# Binder mutations at a helical site on a YlbF family regulator

A methionine flanked by charged side chains marked the helical site on the target, a YlbF family regulator. Against it, a 90-residue minibinder was mutated stepwise, each design being made from and compared with the best so far, called the reference. All structures and effects on binding were computed, and none was measured experimentally.

Target sequence: MLGTGGVKVSLEKIYDMAVELGKAIAETEEFKDMKQSELAIMRNEDAAGLVEKLNNAKRGVERKKMLGELTEADAIEMGEIEKEVLSNQVVKQSFEANAMFNNFMQKISVKIRDGIREKSDHLV

Starting binder sequence: SSEAAFFAIYAAYGKNSPGLQFFAYDLMDEAEDKGYDLDDVDDVVKALEELAKEGDPEYREIYELIKKKGPKAIYESAEFLAEFIKELRQ

Modelled complex:
């Protein structure tokens, strides 16, 4: 459904455009790779266990930091866990796919901002 | 033990995981369509089963991965999803 005539744009038209953008995003390799990377972790118990181990370690470090109890030994241990986790190829590829998707979505946000700015400049 | 699939995704990406969010929203839609109560773990299990039959092929694959670990894993996953959905609504 299109908005009303003239230069006015209805909220319904804006929402329809957002849905069409979402459909296009779903067809990108960035989205498909991110989605498959999540499934790849779920399919691999070693990868899933490593990611859970990383999360538990991050929570422990966060708690110690908030209590002012974080030590250099804690930081070294955290680095070793991160290295162990990233040595798993499934985890590494999943983190890379997620980073690429997030970067792509950030670029989408920039383009929306560019469009708002361009239109606002022409109205003044 | 048996919660690894959903906890692994949550642990990796947190509540902002697009795949986990899509799964949760589709689960909420299924529950609304069938009249399931997502605060009732038995109803979440039913919604998971319905989503596996009717949804995207990947939802069937996810369900089969959980089912392979046994009935306890299905209920633990349903409990996790119920709590995750509560977090999304906040």
């Amino acid at each position: 459904m299109l908005g009303t005539g003239g230069v006015k744009v209805s909220l319904e038209k804006i929402y329809d455009m957002a849905v069409e953008l979402g459909k296009a995003i779903a067809e990108t390799e960035e989205f498909k790779d991110m989605k498959q990377s999540e499934l790849a972790i779920m399919r691999n118990e070693d990868a899933a266990g490593l990611v859970e181990k990383l999360n538990n370690a991050k929570r422990g470090v966060e708690r110690k930091k908030m209590l002012g109890e974080l030590t250099e030994a804690d930081a070294i241990e955290m680095g070793e866990i991160e290295k162990e986790v990233l040595s798993n190829q499934v985890v590494k590829q999943s983190f890379e796919a997620n980073a690429m998707f997030n970067n792509f979505m950030q670029k989408i946000s920039v383009k929306i901002r560019d469009g708002i700015r361009e239109k606002s400049d022409h109205l003044v | 033990s048996s919660e690894a699939a959903f906890f692994a995704i949550y642990a990796a990406y947190g509540k902002n995981s697009p795949g986990l969010q899509f799964f949760a929203y589709d689960l909420m839609d299924e529950a609304e369509d069938k009249g399931y109560d997502l605060d009732d773990v038995d109803d979440v299990v039913k919604a998971l089963e319905e989503l596996a039959k009717e949804g995207d092929p990947e939802y069937r694959e996810i369900y089969e991965l959980i089912k392979k670990k046994g009935p306890k894993a299905i209920y633990e996953s349903a409990e996790f999803l119920a709590e995750f959905i509560k977090e999304l609504r906040q």

In the starting model, binder Ala5, Ile9 and Ile62 gathered around that methionine, target Met42. Binder Tyr13 hydrogen-bonded to target Ser94, and binder Ser17 and Gly19 to target Glu38. Along binder helix 4, Glu58, Glu61 and Lys69 formed salt bridges with target Lys35, Arg43 and Glu45, respectively.

## The charged flank and helix 1

The mutation p.Glu58Arg, in helix 4, was disfavored by the calculation. The glutamate had paired with target Lys35, whereas the arginine design could not be placed reliably. Replacing an attraction with neighboring positive charges was a likely cause.

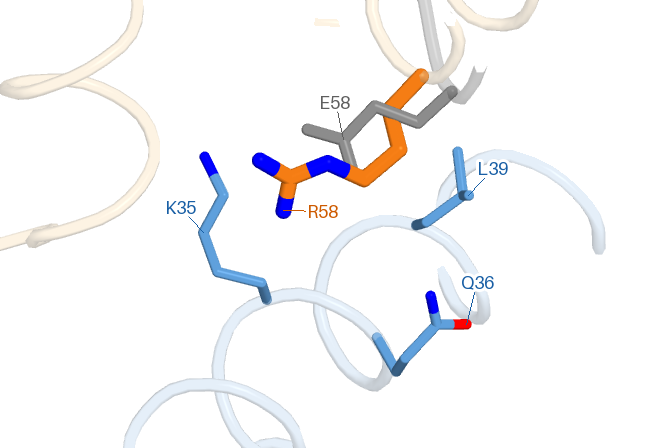
Close-up of p.Glu58Arg, with the old side chain gray, the new one orange, and target Lys35, Gln36 and Leu39 blue. Throughout, dashed lines are the polar contacts of just the one model drawn; the description keeps to bonds found in a majority of the models.

In helix 1, p.Ala8Gly was essentially neutral, and the reference stood. Alanine had rested against target Ala48, while glycine only grazed target Val51, suggesting that the methyl group contributed little.

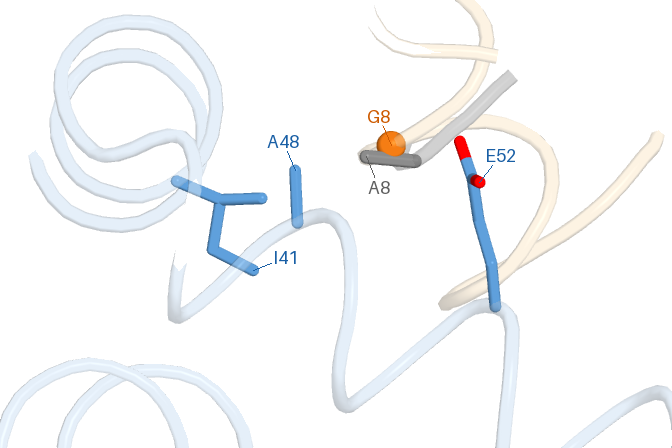
The p.Ala8Gly site beside target Ile41, Ala48 and Glu52.

## The turn into helix 2

The calculation disfavored the loop mutation p.Ser17Tyr. Serine had hydrogen-bonded to target Glu38, and no dependable arrangement emerged with tyrosine. Its hydroxyl, carried at the end of a bulky ring, probably could not take the place of serine's.

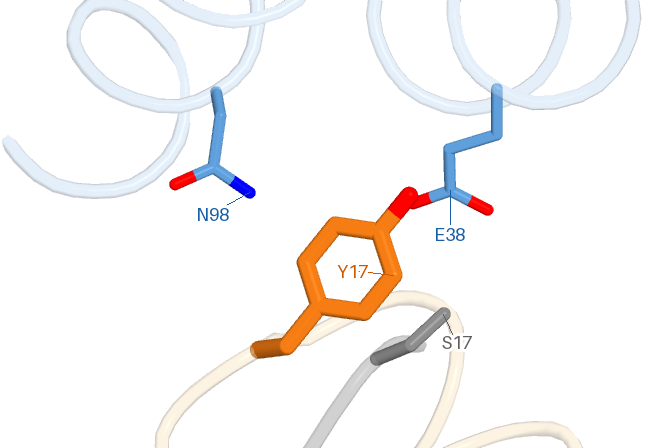
The mutation p.Ser17Tyr with target Glu38 and Asn98.

At the start of helix 2, p.Pro18Ser was disfavored. Proline had lain against target Met34 and Phe101; with serine, the binding mode was uncertain. A flexible, polar residue may have suited this hydrophobic patch less well than the rigid ring.

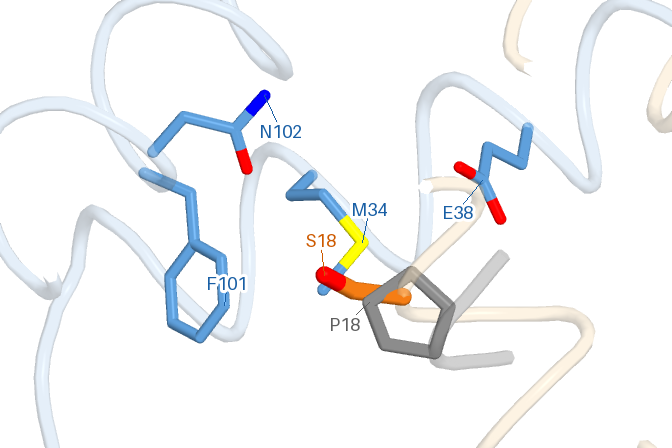
Target Met34, Glu38, Phe101 and Asn102 around p.Pro18Ser.

The design carrying p.Asn16Thr, in the preceding loop, was favored and became the reference. Neither residue touched the target consistently. Binder Leu65 gained contact with target Met42 elsewhere, but the local contacts did not explain the improvement.

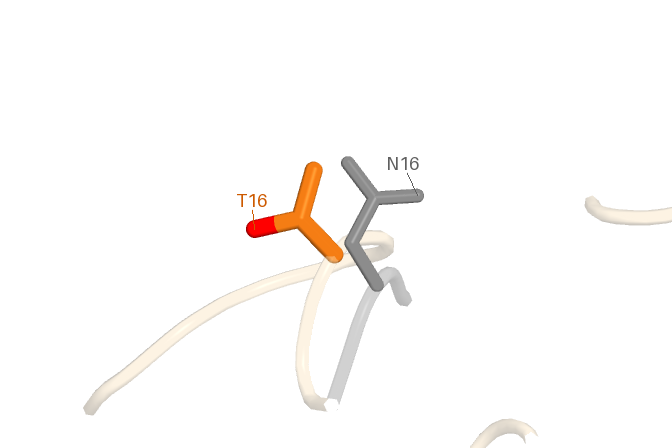
The p.Asn16Thr site, with no target residue near enough to draw.

## Around target Met42 and Glu38

In the N-terminal loop, p.Ala5Trp was disfavored. Alanine had sat against target Met42, and the tryptophan design gave no trustworthy complex, perhaps because the indole was too large for the space.

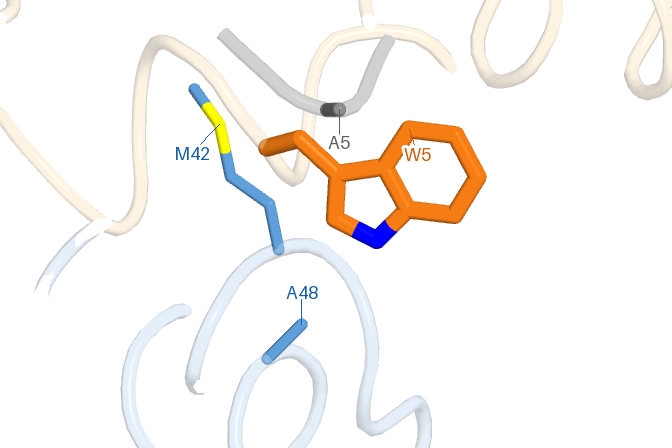
The mutation p.Ala5Trp near target Met42 and Ala48.

Together, p.Gly19Ala in helix 2 and p.Glu58Met in helix 4 were disfavored. Alanine kept the backbone hydrogen bond to target Glu38 and added packing there, while binder Tyr13 gained target Met34. Methionine touched target Lys35 but lacked the glutamate's salt bridge and its contact with target Leu39. The lost charge pair was a plausible cause, although neither mutation was tested alone.

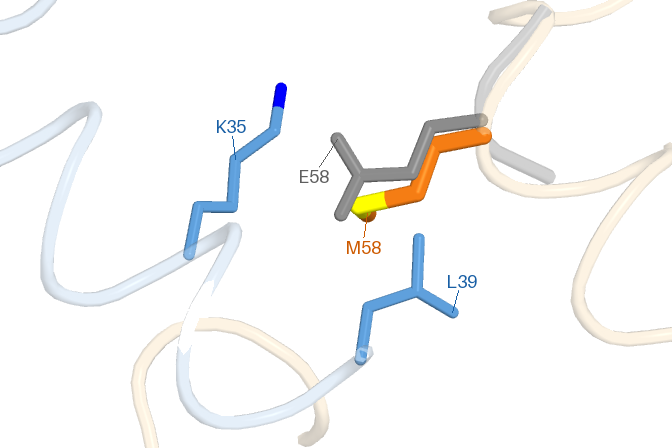
The mutation p.Glu58Met beside target Lys35 and Leu39.

Combining p.Ala5Pro in the loop with p.Ile9Val in helix 1 was favored, and both were carried forward. Proline maintained contact with target Met42; valine held target Glu38 and Met42 but no longer reached Ile41. The salt bridge from binder Lys69 to target Glu45 reappeared. The benefit could not be assigned to either mutation individually.

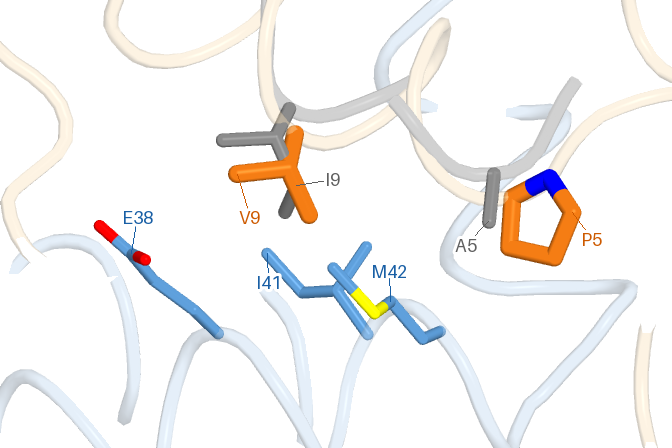
The mutations p.Ile9Val and p.Ala5Pro with target Glu38, Ile41 and Met42.

## The faces of helices 1 and 4

The helix 1 mutation p.Tyr13Leu was strongly disfavored. Tyrosine had nestled among target Glu38, Phe95 and Asn98 while hydrogen-bonding to the side chain and backbone of target Ser94. Leucine, lacking both ring and hydroxyl, left the complex poorly defined.

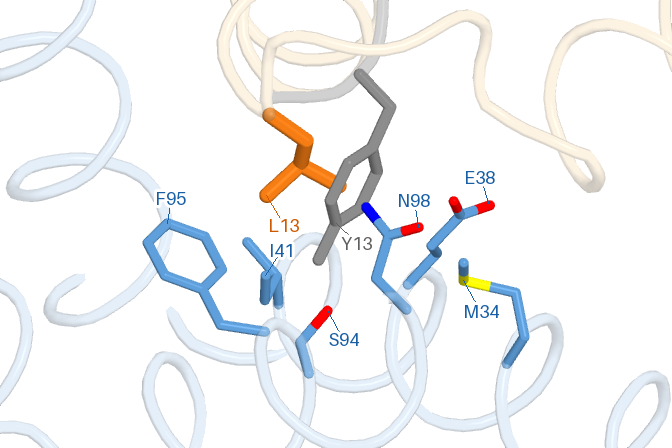
The p.Tyr13Leu site amid target residues including Glu38, Ser94, Phe95 and Asn98.

On the same helix, p.Ala8Arg was heavily disfavored. Alanine's close approach to target Ala48 gave way to an unreliable pose. Since glycine had been tolerated, the position apparently could not accommodate arginine's bulk or charge.

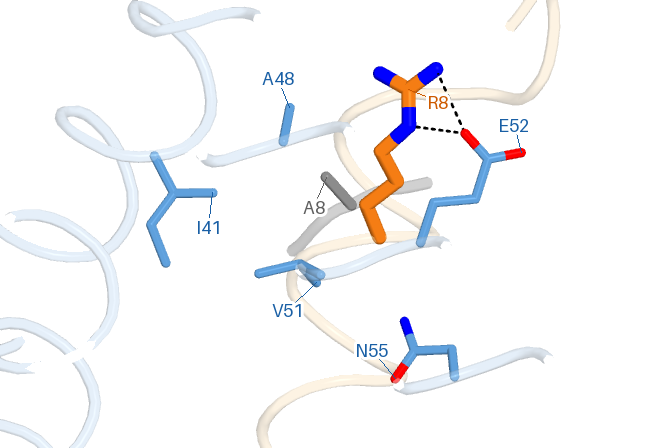
Target Ile41, Ala48, Val51, Glu52 and Asn55 around p.Ala8Arg.

The calculation strongly disfavored p.Glu58Lys in helix 4. Glutamate had leaned on target Lys35 and Leu39, forming a salt bridge with the former. Lysine made no lasting contact, consistent with repulsion between like charges.

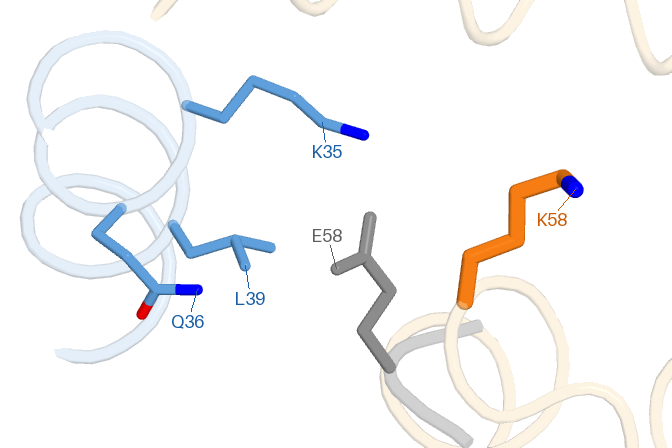
The mutation p.Glu58Lys with target Lys35, Gln36 and Leu39.

## The hydrophobic center and its rim

The loop mutation p.Phe6Val was favored and entered the reference. Both side chains touched target Met42, but neighboring contacts shifted. Binder Ala8 exchanged target Ala48 for Val51 and gained a backbone hydrogen bond to target Asn55, while binder Val9 reached target Ile41. Binder Pro5 and Ala11 lost target Met42 and Glu52, respectively. The smaller residue may have let helix 1 settle differently.

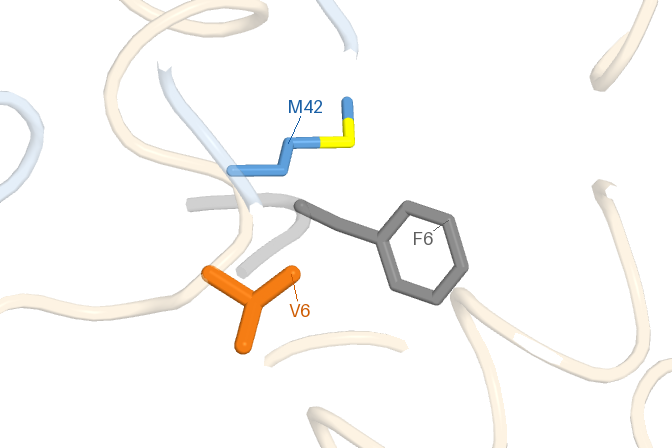
The p.Phe6Val site next to target Met42.

In helix 1, p.Tyr10Phe was strongly disfavored. Either ring lay against target Met42, so the contacts did not reveal why removing the hydroxyl cost so much.

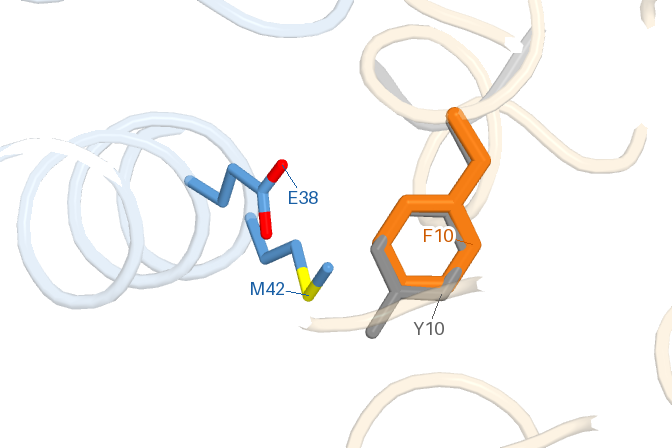
The mutation p.Tyr10Phe near target Glu38 and Met42.

The design with p.Ile62Thr, in helix 4, was sharply disfavored. Isoleucine had fitted against target Leu39 and Met42, which the shorter, more polar threonine only brushed. Lost hydrophobic packing was the likely reason.

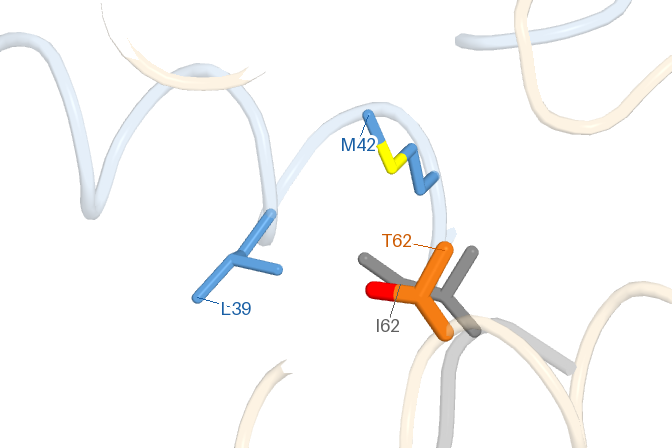
Target Leu39 and Met42 beside p.Ile62Thr.

One helical turn earlier, p.Glu58Ile was strongly disfavored. Glutamate had bridged to target Lys35 and touched target Leu39; the isoleucine design had no convincing placement. Hydrophobicity seemed a poor substitute for the negative charge.

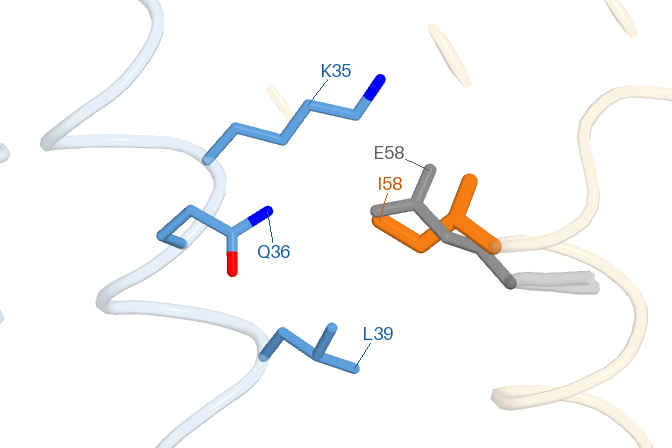
The p.Glu58Ile site with target Lys35, Gln36 and Leu39.

The calculation heavily disfavored p.Ile62Asn. Where isoleucine had engaged target Leu39 and Met42, asparagine merely skimmed the methionine. As with threonine, a polar group appeared ill suited to this nonpolar surface.

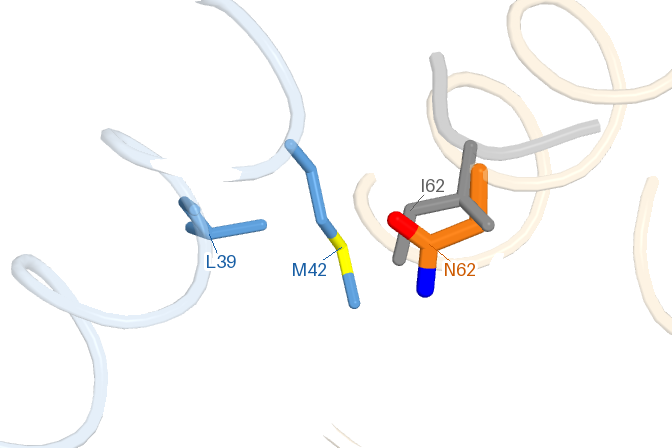
The mutation p.Ile62Asn facing target Leu39 and Met42.

## The N-terminal loop and helix 1

The loop mutation p.Ala4Phe was favored, giving a new reference. Alanine had made no persistent contact, whereas phenylalanine lightly touched target Glu52, and binder Pro5 gained target Ala48. So faint a direct contact suggested that repositioning of the loop contributed.

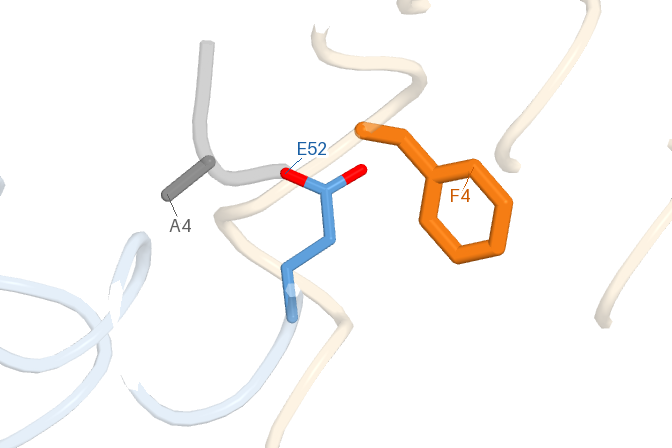
The mutation p.Ala4Phe near target Glu52, with the old binder laid onto the new pose.

Pairing p.Phe7Glu in the loop with p.Tyr13Phe in helix 1 was strongly disfavored. Position 7 traded packing against target Met42 for a marginal contact with target Glu52. At position 13, the ring stayed among target Glu38, Phe95 and Asn98 and exchanged target Met34 for Ile41 and Ser94, but the hydrogen bonds to target Ser94 and Phe95 disappeared. Binder Pro5 and Ala8 changed partners, and binder Val6 lost target Met42. Either mutation, or both, could have been responsible.

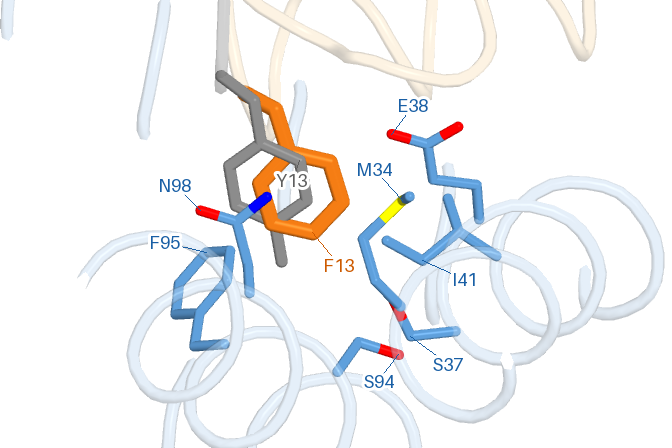
The p.Tyr13Phe site amid target residues including Met34, Glu38, Ile41, Ser94 and Phe95.

## The interface as a whole

The best design carried p.Ala4Phe, p.Ala5Pro, p.Phe6Val, p.Ile9Val and p.Asn16Thr. It was strongly favored over the starting binder, and its interface was predicted with confidence.

Final binder sequence: SSEFPVFAVYAAYGKTSPGLQFFAYDLMDEAEDKGYDLDDVDDVVKALEELAKEGDPEYREIYELIKKKGPKAIYESAEFLAEFIKELRQ

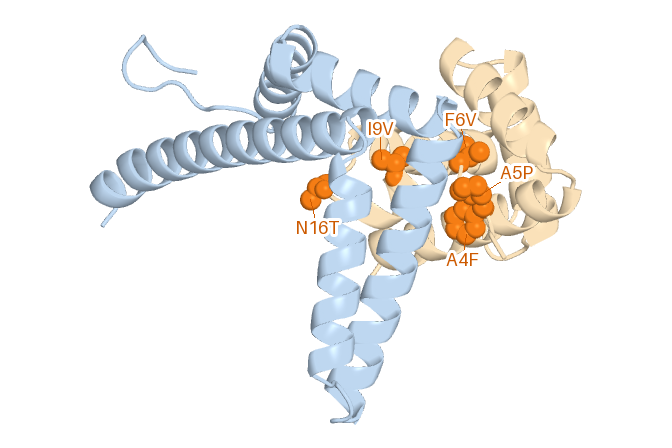
The final complex, with the target pale blue, the binder pale orange and side chains differing from the start as orange spheres.

The predictions favored a binder that covered target Met42 with nonpolar surface, supplied here by Val6, Phe7, Val9, Tyr10, Ile62 and Leu65. They preferred tyrosine at binder position 10, and at position 13, where it hydrogen-bonded to target Ser94 and Phe95. A small hydrogen-bonding residue at 17 suited target Glu38, proline at 18 suited target Met34 and Phe101, and glutamate at 58 complemented target Lys35. The salt bridges from binder Glu61 and Lys69 were present in the final model but were never probed.

Predicted gains arose in the loops and the adjoining part of helix 1, with the main polar contacts left intact. The calculation argued against very large side chains at binder positions 5, 8 and 17, polar replacements at 18 and 62, loss of either tyrosine, and removal or reversal of the negative charge at 58.